# A minibinder and its mutants against a Paenibacillus sigma factor

The target was a sigma-70 family RNA polymerase sigma factor from Paenibacillus, possibly a single domain of the full protein. Its binding site was mostly helical, with aromatic and aliphatic side chains lying among polar and charged ones.

Target sequence: MPDPLSPKLTAAAGFNHYTQQYSGPVYALSCLLLEQGVRAEQAATATFVALHPLWLKGRLSGDAAAAAAYRECIRQCAMLAHDRSRCASAPLSWDDHVASALWYGIQLPLSDISQILECSVPELKARLRGIREQMAAAHSALPAVHRPSAG

Starting minibinder, 77 residues: MSNEGKSLPEQIRDRYREALGEERMRKPRNAGIAYALFVLGVPESSLDGYPEETKREILRMAEELAPEYAEMDREVQ

Predicted structure:
Amino acid sequence: MPDPLSPKLTAAAGFNHYTQQYSGPVYALSCLLLEQGVRAEQAATATFVALHPLWLKGRLSGDAAAAAAYRECIRQCAMLAHDRSRCASAPLSWDDHVASALWYGIQLPLSDISQILECSVPELKARLRGIREQMAAAHSALPAVHRPSAG
Amino acid sequence: MSNEGKSLPEQIRDRYREALGEERMRKPRNAGIAYALFVLGVPESSLDGYPEETKREILRMAEELAPEYAEMDREVQ
């Protein structure tokens, strides 16, 4: 009797599980990088479309699968991003924006971020310190956002 | 034999929306806006197009994140 589970059916079910596991973090990252829901959904969808053939070839397993989801999300977001005027007082480069989104927004460990961005942890720390200095110099009025204003 | 039906992008989109649901898609969007306000310095006036409840949620998220960001800044020193 042939095997009741085919490798193709198992691989397809595995990719559905992978997509469900990472859809939340990927959508969250795309929202941080693109701001708008429609473009964020486009980037998140395109991310898994691009990963599907790699999954079928067995190239996405273990820790590599998580890093690949974030890297592909960043690549898709970069292709959809074409407006850099979001913050006139403290403009970040795209690479700085990505690093800050992963650290402050997604809140991944520095070692995971360094894997995603393919840099060392010391290099990542230096980048984040530079972003912190740039943002501190550019805007200091953010405490007003902590409290709802009267009316 | 054949995989008739929707294109791969459509299948991914449907599965993605089923897995996340509307509430789970709204929270990451609102967190992204709170991040932009607090971390990127985007003006509060960027909220003018949102319903009042959504604006309150975004501002609450920014308030909750502030002490975490201070702790995280200390970690990268």

In the starting complex, binder helix 1 lay against target residues including Phe15, Ser23, Phe48 and Val49. Helix 2 ran past the target's Tyr27 and Leu32 toward Tyr104, and helix 4 met its Trp103, Tyr104, Gln107 and Arg132.

All structures and outcomes here came from predictions of the interface, and none was checked by experiment. Each mutant was built on, and compared with, the best design up to that point, called the template.

## A31V

The A31V mutant ranked about level with the starting design, which remained the template. Ala31, in binder helix 2, had no consistent contact with the target, and valine only grazed target Leu32 as the binding pose shifted. The extra nonpolar bulk seemed to find little surface to cover.

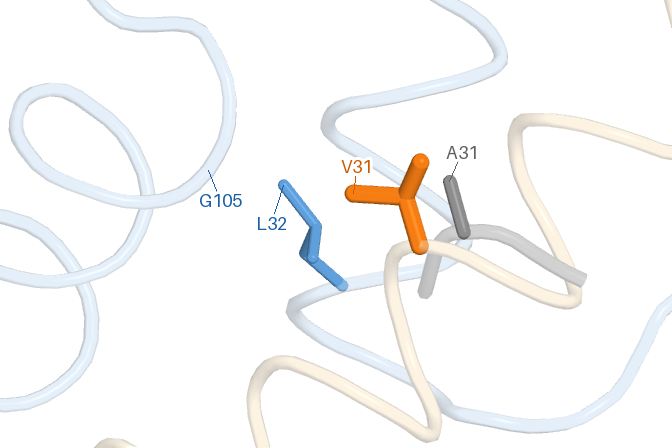
A31V is shown with target Leu32 and Gly105, with the old side chain in gray, the new one in orange and target residues in blue. The close-ups each come from a single predicted structure, whose polar contacts are dashed; the discussion ignores those that don't recur across predictions.

## Y35F and D73L

Together, Y35F and D73L were predicted to impair binding severely, and neither was kept. In the template, Tyr35 of binder helix 2 nestled among target Leu32, Ser100, Ala101 and Tyr104, hydrogen bonding to Ser100 and the Ala101 backbone. Asp73 of binder helix 4 formed a hydrogen bond with target Tyr104 and a salt bridge with Arg132.

The mutant could not be placed reliably on the target, so there were no new contacts to read. Phenylalanine lacks tyrosine's hydroxyl and leucine lacks aspartate's carboxylate, which made the loss of those polar bonds a plausible cause. Because the mutations came together, their shares could not be separated.

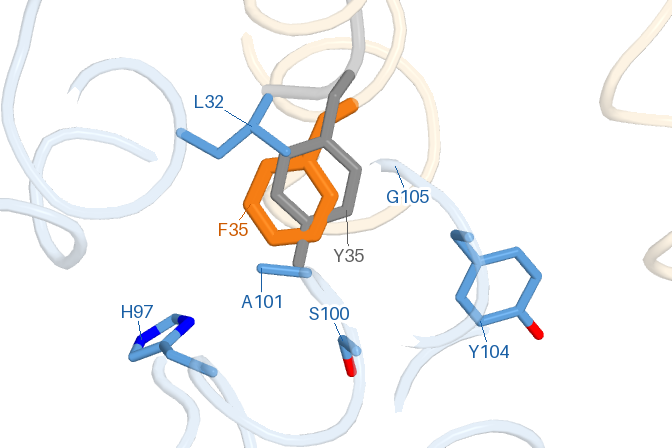
Y35F is shown among target Leu32, His97, Ser100, Ala101, Tyr104 and Gly105.

## R15T

R15T was computed to be favorable, and this mutant became the template. Arg15, in binder helix 1, had leaned against target Asn16 and hydrogen bonded to it. Threonine gave up that bond but fitted against Asn16, Thr19 and Gln20, while binder Arg29 gained contact with target Tyr27. A compact side chain may have let the helices sit together more snugly. An exposed hydrogen bond competes with water, so trading one for packing can pay.

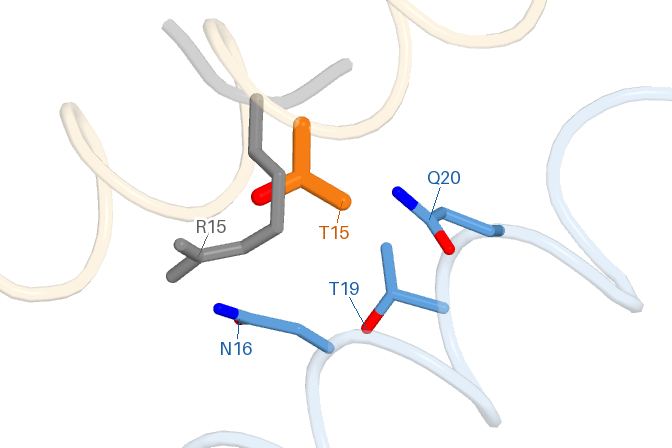
R15T is shown beside target Asn16, Thr19 and Gln20.

## A19R

The A19R mutant ranked lower and was set aside. At this position in binder helix 1, alanine and arginine both rested against target Gln20, but the contacts around them changed. Binder Ile12 lost target Phe15, binder Thr15 lost target Thr19, and binder Tyr16 moved its hydrogen bond from the target backbone at Glu41 to that at Ser23. Although binder Leu8 gained target Val49, the long, charged side chain appeared to unsettle the helix.

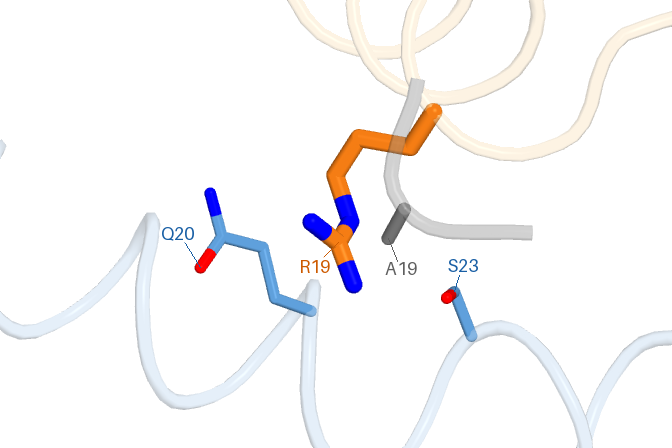
A19R is shown with target Gln20 and Ser23.

## G32A and E68S

The combination of G32A and E68S was predicted to improve binding, and both mutations entered the template. In binder helix 2, Gly32 had only skimmed target Cys31 and Leu32, whereas alanine settled against both. In helix 4, Glu68 had hydrogen bonded to target Gln107, which serine scarcely reached. Binder Val39 also gained contact with target Met135.

Alanine adds a methyl group and favors a helix more than glycine does, so it may have filled a small gap while steadying the backbone. Neither mutation was tried alone, however, and the credit belonged to the pair.

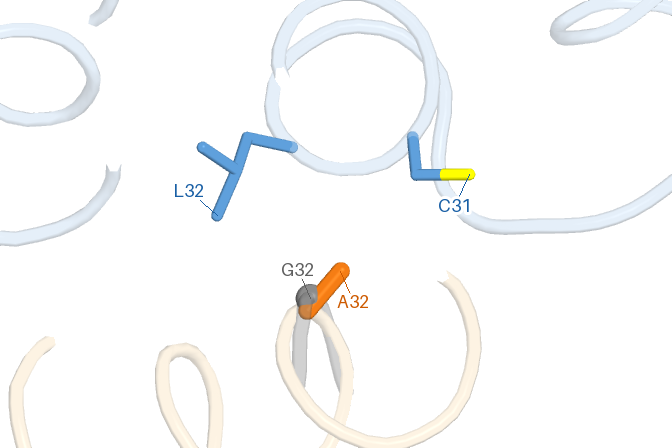
G32A is shown facing target Cys31 and Leu32.

## R17H

R17H left predicted binding about the same, and the template kept arginine. This helix 1 residue had formed a salt bridge with target Glu41 in the starting design, but in the current template the contact was marginal, as it was with histidine. There may therefore have been little to lose. Elsewhere, binder Arg29 reached target Cys31 and binder Ser68 hydrogen bonded to target Gln107, while binder Tyr69 lost its bond to the target's Tyr104 backbone.

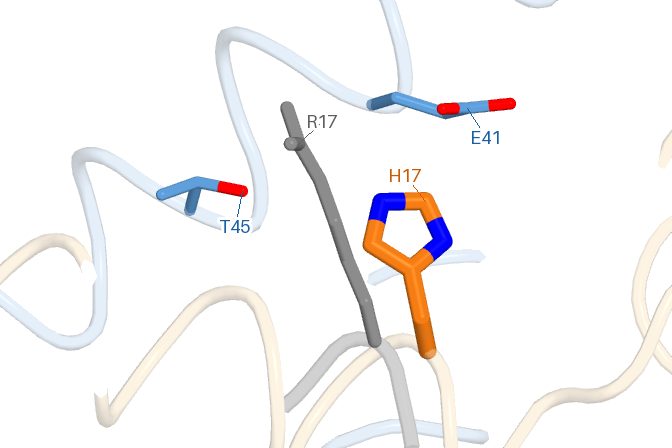
R17H is shown near target Glu41 and Thr45.

## R29V

R29V was computed to be strongly unfavorable, so Arg29 stayed in binder helix 2. Valine still lay against target Tyr27, as arginine had. The losses appeared elsewhere: binder Pro28 came away from target Tyr27 and Ala28, and binder Ile12 from target Phe15. Valine is short, branches close to the backbone and suits helices less well than arginine, so it may have changed how this segment sat. Looking only at the mutated residue would have missed those losses.

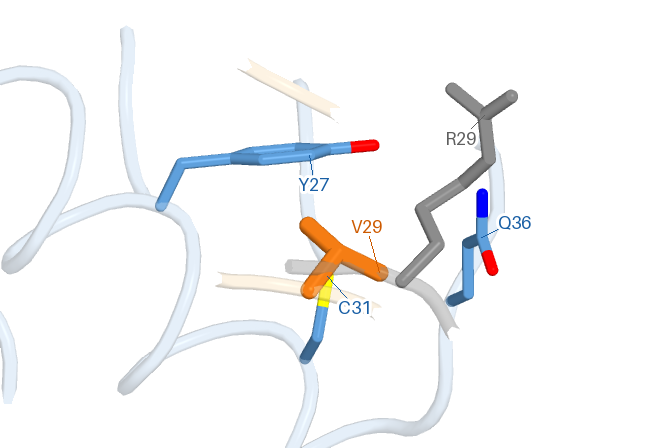
R29V is shown with target Tyr27, Cys31 and Gln36.

## M72R

With M72R, the mutant ranked higher and took over as the template. Met72, in binder helix 4, had rested against target Trp103 and Gln107. Arginine kept those contacts, added Tyr104, and hydrogen bonded to the target backbone at Trp103, Gln107 and Leu108. Its long stalk can pack much as methionine does while its tip donates hydrogen bonds to carbonyl oxygens, a likely reason for the gain.

Among other changes, binder Ser68 bonded to target Gln107 and binder Arg29 reached target Cys31. Binder Val39 lost target Met135, and binder Tyr69 lost its bond to the target's Tyr104 backbone.

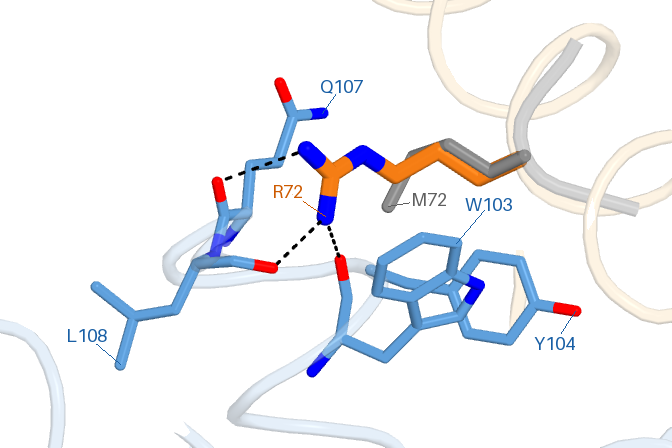
M72R is shown among target Trp103, Tyr104, Gln107 and Leu108.

## Y16N

Y16N was computed to be roughly neutral and was not carried forward. Tyr16, in binder helix 1, had sat against target Ser23 and Ala44, whereas asparagine only brushed those residues, along with Thr19, Thr45 and Phe48. Binder Ile12 gained target Thr45, and binder Arg29 lost target Cys31. The ring seemed to contribute less than its size suggested.

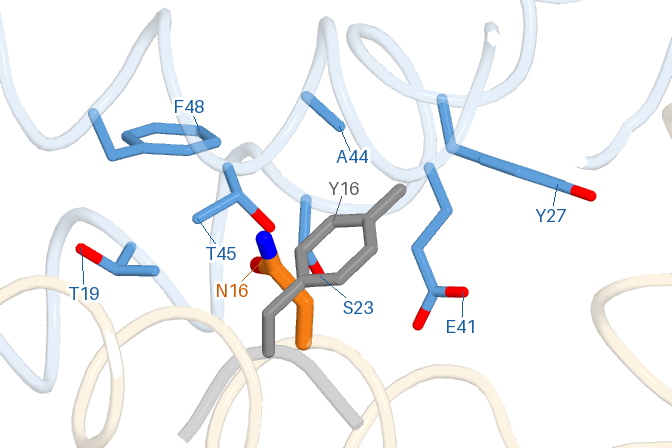
Y16N is shown with target Thr19, Ser23, Tyr27, Glu41, Ala44, Thr45 and Phe48.

## Y16S

The Y16S mutant ranked alongside the template, which stayed as it was. Serine gave up the ring's packing against target Ser23 and Ala44 and instead hydrogen bonded to Ser23. That bond may have made up the difference, or the position may simply have been undemanding.

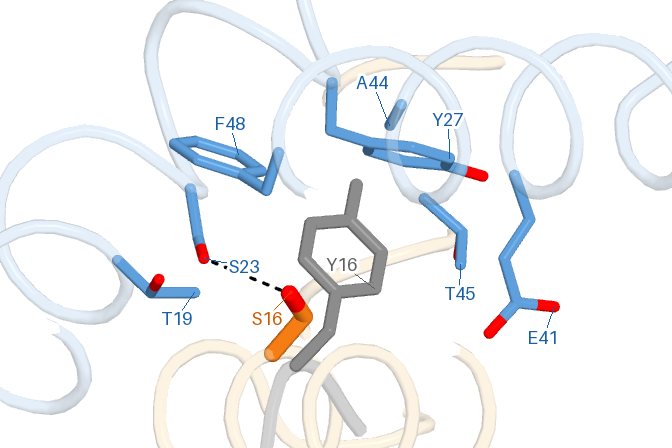
Y16S is shown with target Thr19, Ser23, Tyr27, Glu41, Ala44, Thr45 and Phe48.

## R72W

R72W was predicted to impair binding greatly, and arginine was retained. Tryptophan still contacted target Trp103 and Gln107 and bonded to the Trp103 backbone, but it lost Tyr104 and the bonds to the Gln107 and Leu108 backbone. Binder Ser68 also lost its bond to target Gln107, and binder Arg29 lost its bond to target Tyr27 and its contact with Cys31. Binder Glu75 did gain target Leu110. A rigid indole probably could not match arginine's spread of hydrogen bond donors, and its bulk may have disturbed the wider fit.

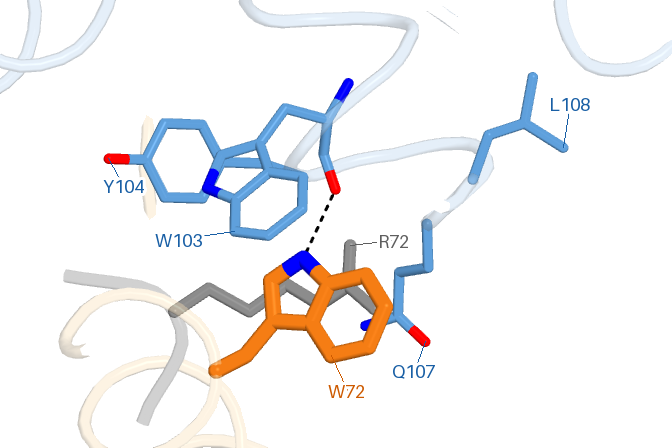
R72W is shown among target Trp103, Tyr104, Gln107 and Leu108.

## A62Q

Predicted binding was essentially unchanged by A62Q, and the template kept alanine. Neither residue at this position in binder helix 4 made lasting contact with the target, which was consistent with the neutral result.

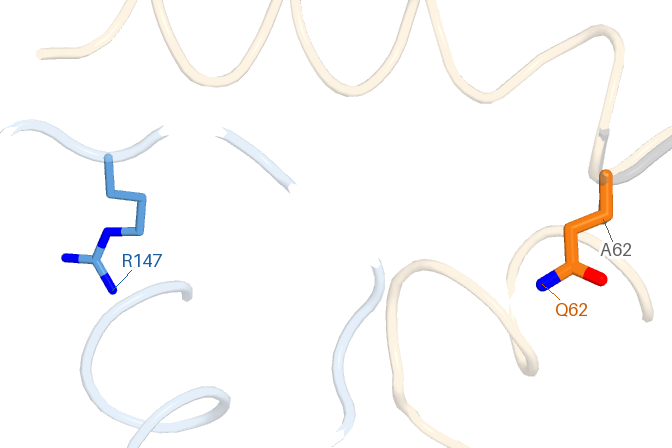
A62Q is shown with target Arg147.

## R72M and V76I

The mutant carrying R72M and V76I ranked lower, and both mutations were dropped. Methionine lay against target Trp103, Tyr104 and Gln107 without arginine's hydrogen bonds. Farther along binder helix 4, isoleucine preserved the contacts of Val76 with target Trp103, Leu128 and Arg129 and added Leu110. Since M72R alone had been favorable, its reversal was the likely cause. The separate effect of V76I remained unknown.

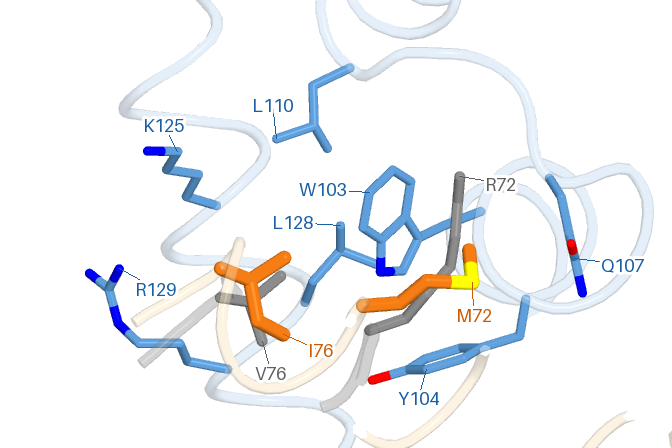
V76I and R72M are shown with target Trp103, Tyr104, Gln107, Leu110, Lys125, Leu128 and Arg129.

## F38W

F38W made no appreciable difference to the ranking and was not adopted. Phe38, in binder helix 2, had no persistent target contact in the template, and tryptophan made only glancing contact with target Val145. Enlarging a residue at the fringe of the interface apparently offered little.

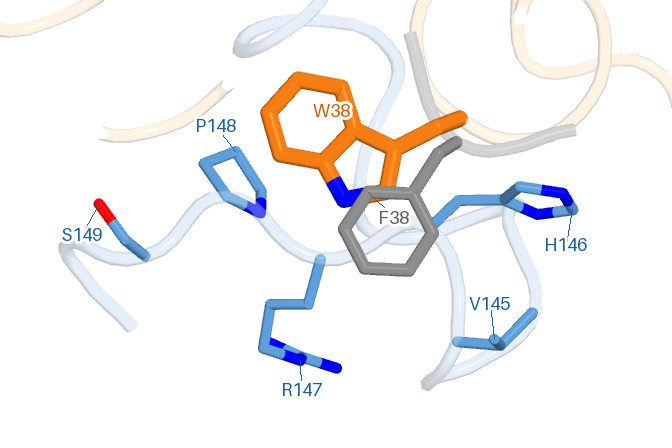
F38W is shown near target Val145, His146, Arg147, Pro148 and Ser149.

## P28L

P28L was predicted to improve binding, and leucine joined the template. Proline and leucine both sat against target Tyr27 and Ala28, so the contacts did not explain the gain. Leucine may have covered that nonpolar patch more fully, or it may have suited binder helix 2 better, since proline restricts the backbone and lacks an amide hydrogen.

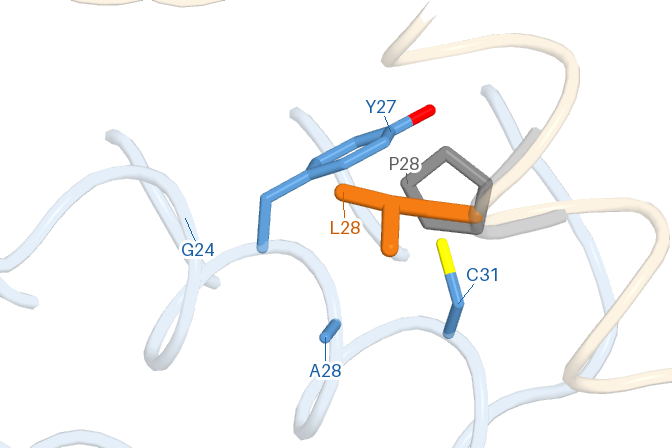
P28L is shown beside target Gly24, Tyr27, Ala28 and Cys31.

## Y16M

Y16M was computed to be neither favorable nor unfavorable, so tyrosine stayed. In this template, binder Tyr16 contacted target Ser23, Ala44 and Thr45, with hydrogen bonds to Thr45 and the Glu41 backbone. Methionine gave up those bonds and lay against Ser23, Ala44 and Phe48, while binder Ile12 gained target Thr45 and binder Phe38 gained target Val145. As with asparagine and serine, the result suggested a tolerant position.

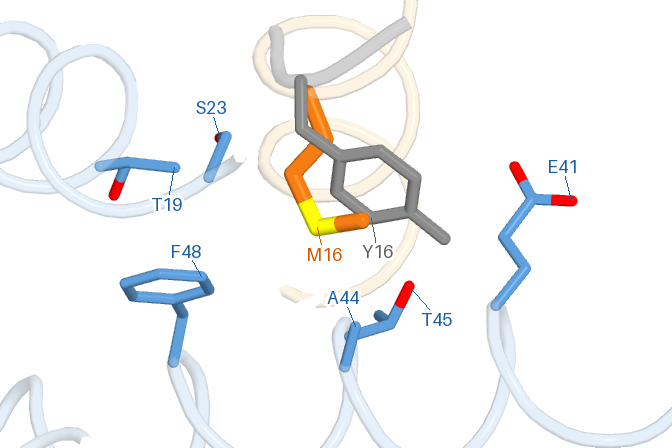
Y16M is shown with target Thr19, Ser23, Glu41, Ala44, Thr45 and Phe48.

## The resulting design

The best design carried R15T, P28L, G32A, E68S and M72R. It ranked far higher than the starting design, and its interface was predicted with confidence.

Final sequence: MSNEGKSLPEQIRDTYREALGEERMRKLRNAAIAYALFVLGVPESSLDGYPEETKREILRMAEELAPSYAERDREVQ

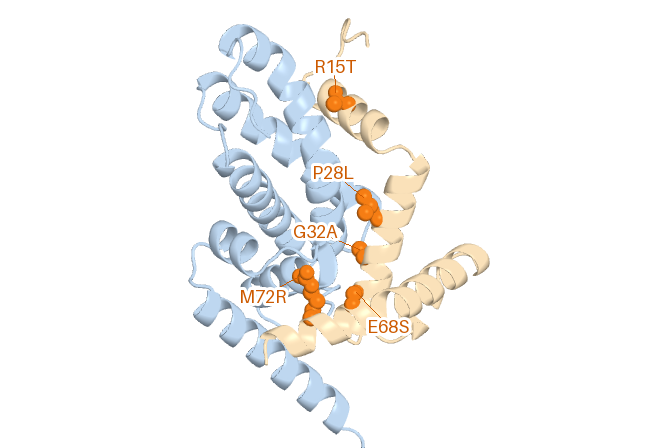
The whole final complex is shown with the target in pale blue, the binder in pale orange and the side chains that differ from the start as orange spheres.

## What this target wants from a binder

Along binder helix 1, the predictions favored compact side chains facing target Thr19 and Gln20: threonine at 15 and alanine at 19 each outranked arginine. Binder Leu8, Pro9 and Ile12 covered the target surface around Phe15, Phe48, Val49 and His52, though they were never varied. Position 16 accepted aromatic, aliphatic and small polar residues, and the substitutions tried at binder positions 17, 31, 38 and 62 mattered little.

In helix 2, the predictions favored leucine over proline at 28 and arginine over valine at 29, both against target Tyr27. Alanine at 32, facing target Cys31 and Leu32, was favorable in combination with serine at 68. In helix 4, the clearest preference was for arginine at 72, which combined packing with hydrogen bonds to the target backbone at Trp103, Gln107 and Leu108.

The predictions also favored keeping binder Tyr35 and Asp73, with their polar bonds to target Ser100, Ala101, Tyr104 and Arg132, although these were tested only as a pair. They argued most strongly against removing both of those polar groups, placing valine at 29, or putting tryptophan at 72.